# Mutating a minibinder against a histidine kinase domain

Our target comes from a Desulfobotulus signal transduction protein containing a histidine kinase dimerisation/phosphoacceptor domain: MSRQALKERLASGLMKSEMISLAQSRFIARAGYEIRNPMNGIIGMSALLLSTDLDEDQLECVEFITMCAYELLDIVNCFNELIHQDFLSTKE

We start from this minibinder of 94 residues: NREERREQLLQYLKQGVLYVLGISYIQAQKEELEEKKKELEEFLEEDDDDDDDDELIKENIEQIDKDLKQLNKKEKKLVKAAKENLKEFKEFLR

Backbone model:
């Protein structure tokens, strides 16, 4: 980046907006495998348990664990979608 | 009752995920600020190309340092709140 381009970005205030956008992009890249991978693992193991011979109490527990994992994934996905929608708006 | 306990359990889990997401976002903000500070510092090291913009660059570096201090404080508060939420969750599971 040239000094003239840097000067224009500093004078216009675009540097702060660019830092916010890059921080959002960096967060999106990390959140996927740091949170979704363990949640998908929980869902996968719960599905295997559901295919076994479970009593009524065990079935109820596994179904609740599964529901919790899906609800937590929804939180992660909604947060990422909000940030992603902002990125798409700037990109057109 | 049983449904109320399950809802409370889910709320502890949701709050925990929100703390983790918030802390992760602050860390990403700090990393971007540190990278931009490094970029600005590289421009200051160019002695032969010193024009009138060096003071503007230094002012921006100072603002980045102030922003990093605020993010460090916010991160410490979130980590403390996350630890308290975890303690309450562990007691609830008893």

The site is almost entirely helical. The binder's first helix runs from target E60 and F64, along a nonpolar stretch around L72, F79 and F27, past R26, and on to M19 and L6. Its second helix meets the target near K7 and L10.

Every structure and binding effect here is computed, and none is measured in a laboratory. Each mutant is made from the running best and compared with it.

## L9M

With L9M, the predicted association with the target seems to hold. Leucine, early in the binder's first helix, rests against target F64, and the similarly nonpolar methionine does the same. We keep the starting design.

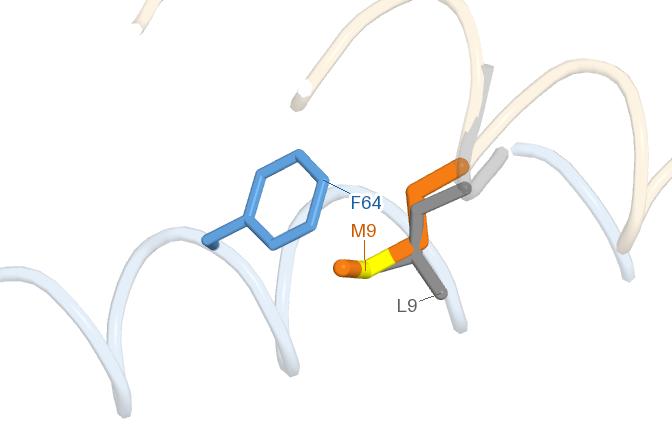
L9M beside target F64, with the old side chain gray, the new one orange and the target's residues blue. Dashes in these pictures mark polar contacts in a single prediction; the description keeps to bonds found in a majority of the models.

## L56I

It would seem that L56I leaves computed affinity where it was. In the binder's second helix, leucine touches target L10, while isoleucine also reaches K7 and A11. Elsewhere, binder F43 loses target S2. The wider reach brings no clear benefit, so leucine stays.

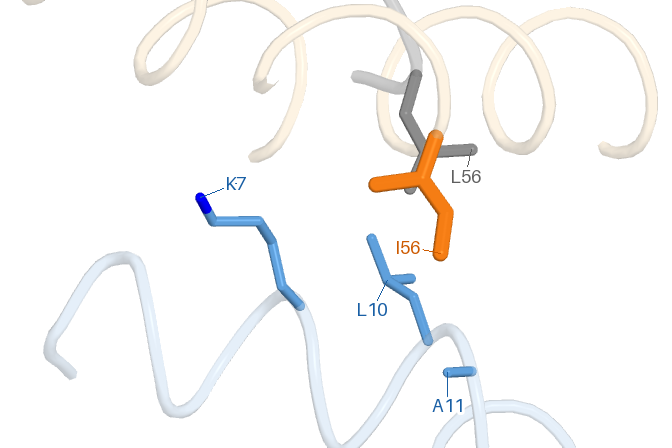
L56I with target K7, L10 and A11.

## R2K

On this prediction, R2K would make binding no different. Either residue puts a positive charge at the start of the binder and forms a salt bridge with target E60. We keep arginine.

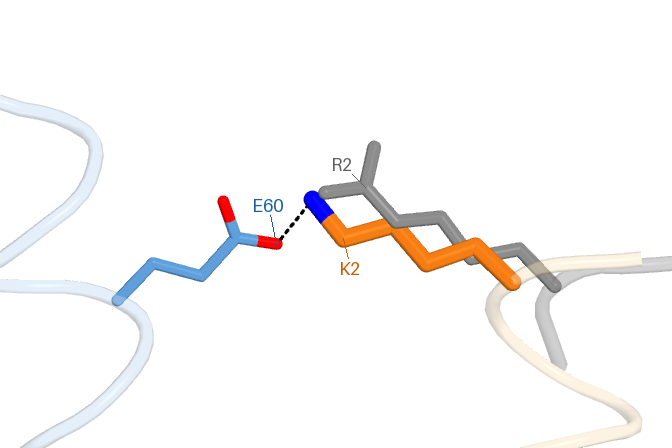
R2K beside target E60.

## S24M

With S24M, the modelled association seems to improve. Serine, midway along the first helix, touches only target F27. Methionine keeps that contact and extends to target R30, A31 and I35, so its long nonpolar chain plausibly fills space that serine leaves empty. This mutant becomes the running best.

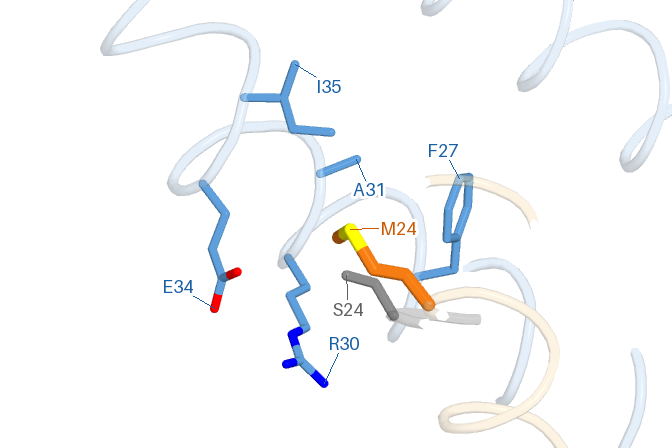
S24M among target F27, R30, A31, E34 and I35.

## E59K

E59K would seem to leave predicted affinity unchanged. Neither side chain at this second-helix position makes lasting contact with the target, which may be why reversing the charge matters so little. We do not carry it forward.

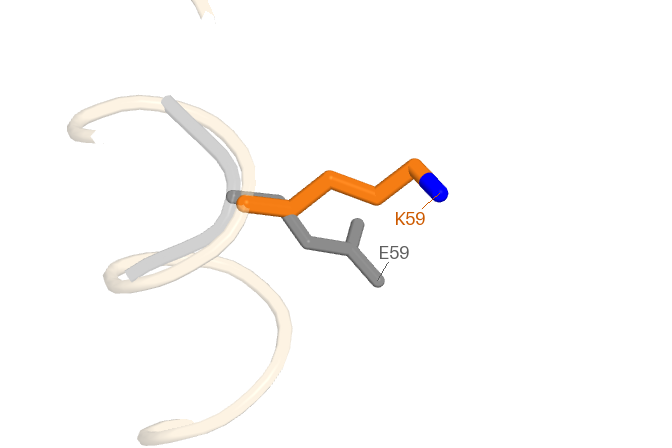
E59K, with no target residue near enough to draw.

## R6Q

R6Q is predicted to make no real difference to binding. Arginine, in the first helix, lies against target F64 and hydrogen bonds to the backbone of E60. Glutamine keeps only the F64 contact, suggesting that the hydrogen bond is dispensable. The running best keeps R6.

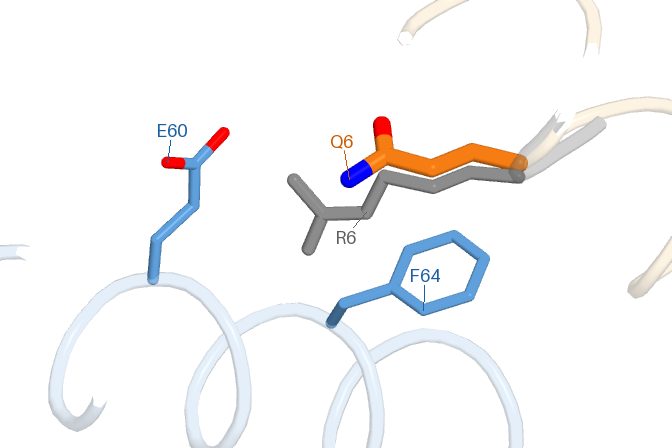
R6Q with target E60 and F64.

## L21V

With L21V, the computed association seems to deteriorate sharply. From the first helix, leucine nestles among target F27, I35, I75, V76 and F79. The mutant cannot be placed reliably on the target, so we have no new contacts to inspect. Valine is shorter and less favorable in a helix, and probably fails to fill this hydrophobic pocket. Leucine stays.

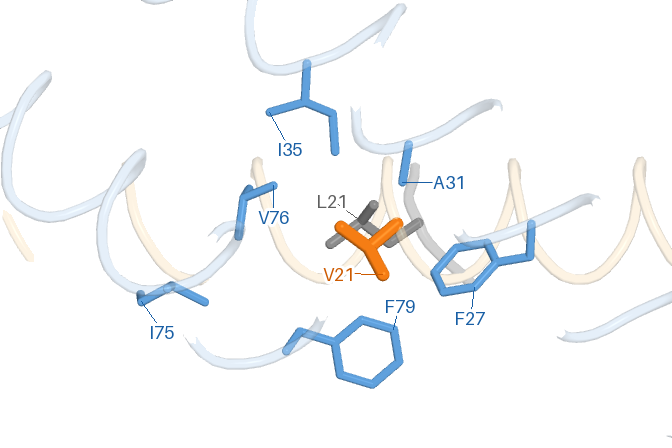
L21V among target F27, A31, I35, I75, V76 and F79.

## L44V+L56I

It would seem that L44V+L56I leaves modelled affinity about the same. Binder L44, late in the first helix, only grazes target R3, and valine makes no stable contact. I56 again adds target K7 and A11, while the binder's own L10 picks up target M67. We keep neither mutation.

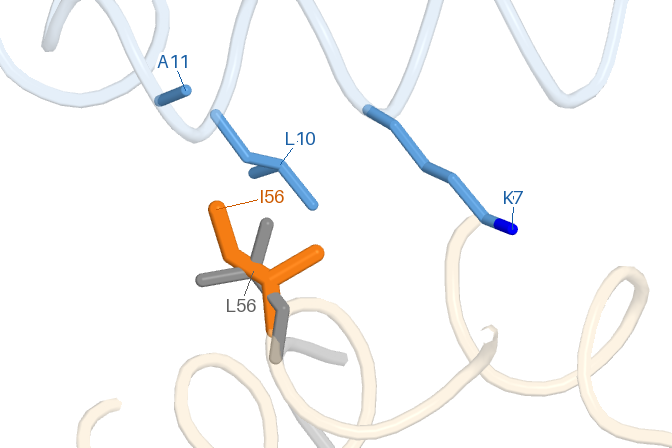
L56I, from the double mutant, with target K7, L10 and A11.

## L9W+M24E

On this prediction, L9W+M24E would make binding far weaker. In the running best, L9 covers target F64, and M24 lies against target F27, R30, A31 and I35. The mutant yields no trustworthy bound structure. Tryptophan may be too bulky, or glutamate may bury a charge among nonpolar groups, but we cannot separate the two effects. Both are dropped.

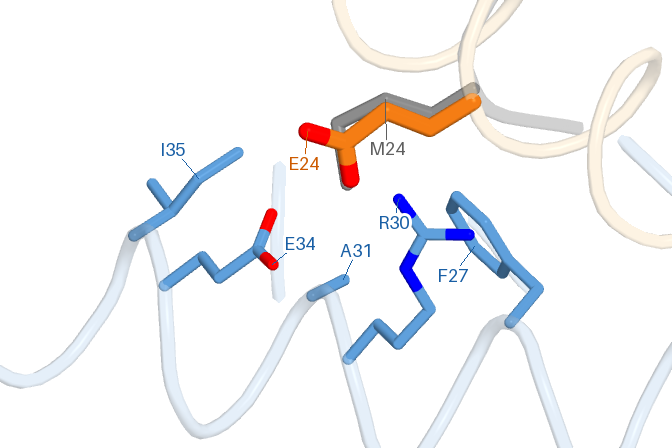
M24E with target F27, R30, A31, E34 and I35.

## L21F+E31F

With L21F+E31F, the predicted association seems to deteriorate. Binder F21 meets the same pocket residues as leucine. Further along the helix, F31 still touches target R26 but cannot form glutamate's salt bridge. Binder E35 also loses its bridge to R26, and L18 loses target I75, although binder M24 and Y25 gain target E34 and A23, respectively. Crowding in the pocket, lost charge pairing or both could be responsible. The running best stands.

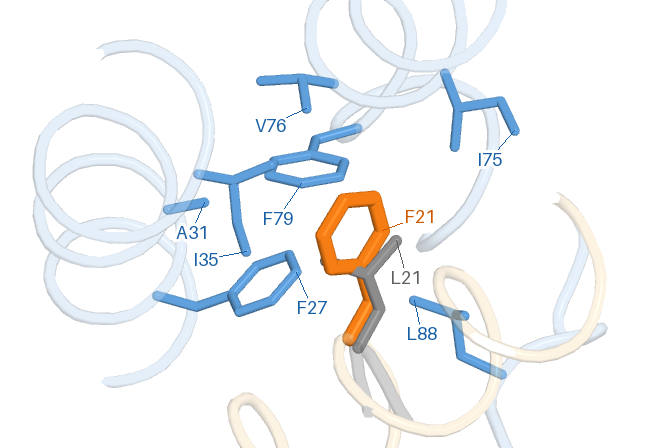
L21F with surrounding target residues, including F27, I35, I75, V76 and F79.

## E35D+F43Y

E35D+F43Y appears to leave computed affinity where it was. Both sit late in the first helix. The shorter aspartate still pairs with target R26. Tyrosine stays against target R3 and L6, though without the backbone hydrogen bond that F43 makes to R3. Neither goes forward.

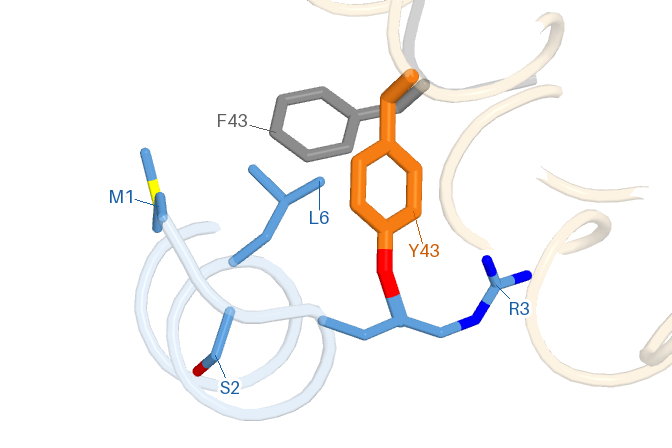
F43Y with target M1, S2, R3 and L6.

## G22Q+L33N

On this prediction, G22Q+L33N would make binding stronger. Glycine, in the first helix, scarcely reaches target F79, whereas glutamine settles against it. Binder L18 also shifts from target I75 to F79, and N33 keeps leucine's contact with target M19. Better coverage of F79, or a steadier helix without glycine, could explain the gain, but neither mutation is tested alone. Both enter the running best.

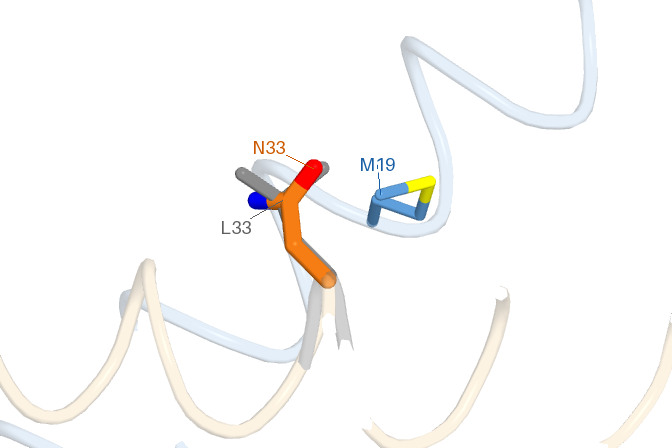
L33N beside target M19.

## E32I

With E32I, the modelled association seems to improve. Glutamate, in the first helix, touches target L22 and A23 and forms a salt bridge with R26. Isoleucine gives up the bridge, keeps the other contacts and adds target M19. Elsewhere, binder N60 gains target M15, while E31 and D47 stop packing against target R26 and R3, respectively. This nonpolar patch apparently suits a hydrophobic partner better than a charged one. We carry I32 forward.

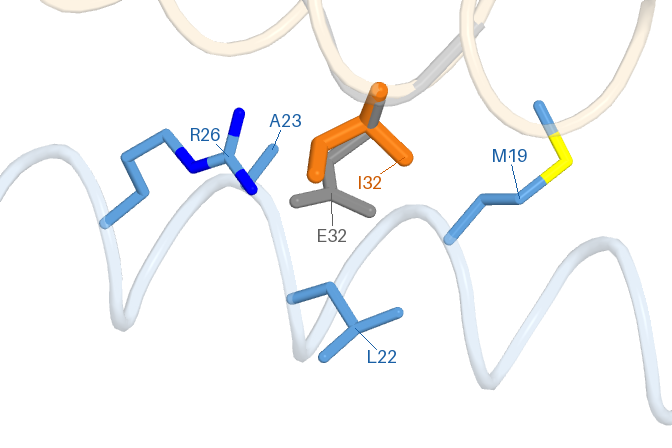
E32I with target M19, L22, A23 and R26.

## V79Q

It would seem that V79Q leaves predicted affinity unchanged. This position in the binder's second helix has no persistent target contact with either side chain. Binder L56 gains target K7 to no evident effect, and we keep valine.

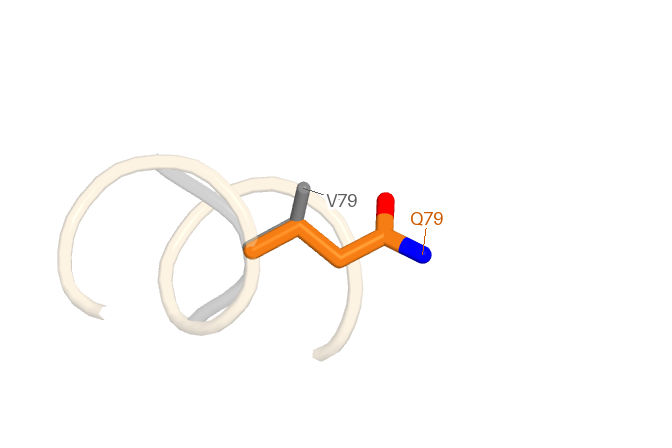
V79Q, with no target residue close enough to show.

## E35A

By this calculation, E35A would make binding no different. Alanine removes the salt bridge from the first helix to target R26. Meanwhile, binder E31 packs against R26, and binder D48 pairs with target R3. Either these compensate or the lost bridge contributes little. E35 stays.

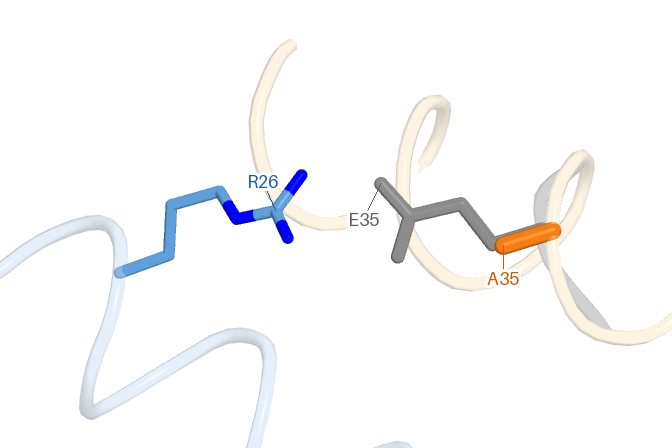
E35A beside target R26.

## L18N

With L18N, the computed association seems to hold. Leucine, in the first helix, lies against target F79, while asparagine merely brushes I75, and binder D53 no longer packs against target K7. Position 18 thus looks much more forgiving than nearby 21. We keep leucine.

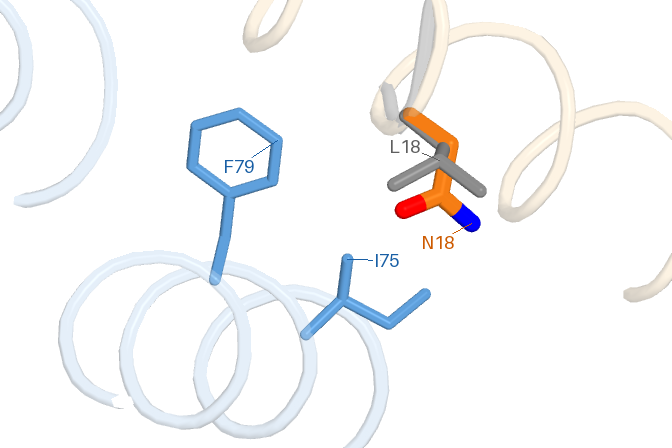
L18N with target I75 and F79.

## S24M+G22Q+L33N+E32I

The best design overall carries these four mutations and is predicted to bind far better than the start. Here is its sequence: NREERREQLLQYLKQGVLYVLQIMYIQAQKEINEEKKKELEEFLEEDDDDDDDDELIKENIEQIDKDLKQLNKKEKKLVKAAKENLKEFKEFLR

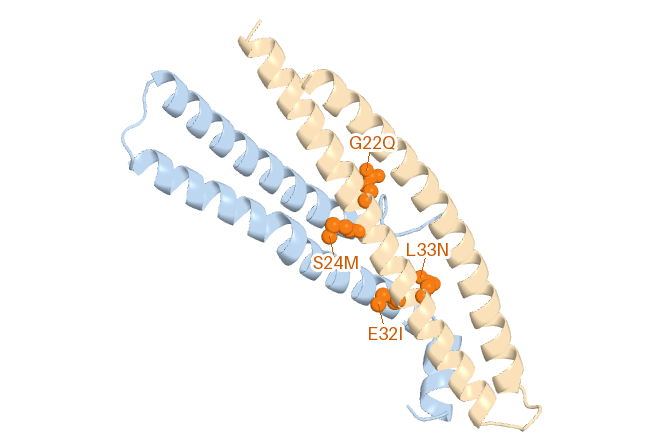
The final complex, with the target pale blue, the binder pale orange and side chains that differ from the start as orange spheres.

So what does this target want? The predictions favor a long helix that fits nonpolar side chains to its hydrophobic surface. They favor leucine at binder position 21, in the pocket of target F27, I35, I75, V76 and F79; methionine at 24, reaching target A31 and I35; and isoleucine at 32, over target M19, L22 and A23. Binder Q22 and N33, against target F79 and M19, are favored as a pair.

Farther out, the models accept leucine or methionine at binder position 9 and either aromatic residue tried at 43. Charged binder residues complement the target, with R2 and R6 facing its E60, E31 and E35 its R26, and D53 its R3 and K7. Yet individual salt bridges to R26 can go without a predicted penalty.

The predictions argue most clearly against shrinking L21 to valine. They also disfavor L9W+M24E and L21F+E31F, where we cannot assign the cost to either partner. Taken together, they favor filling the central hydrophobic surface snugly, with caution about adding charge or excess bulk there.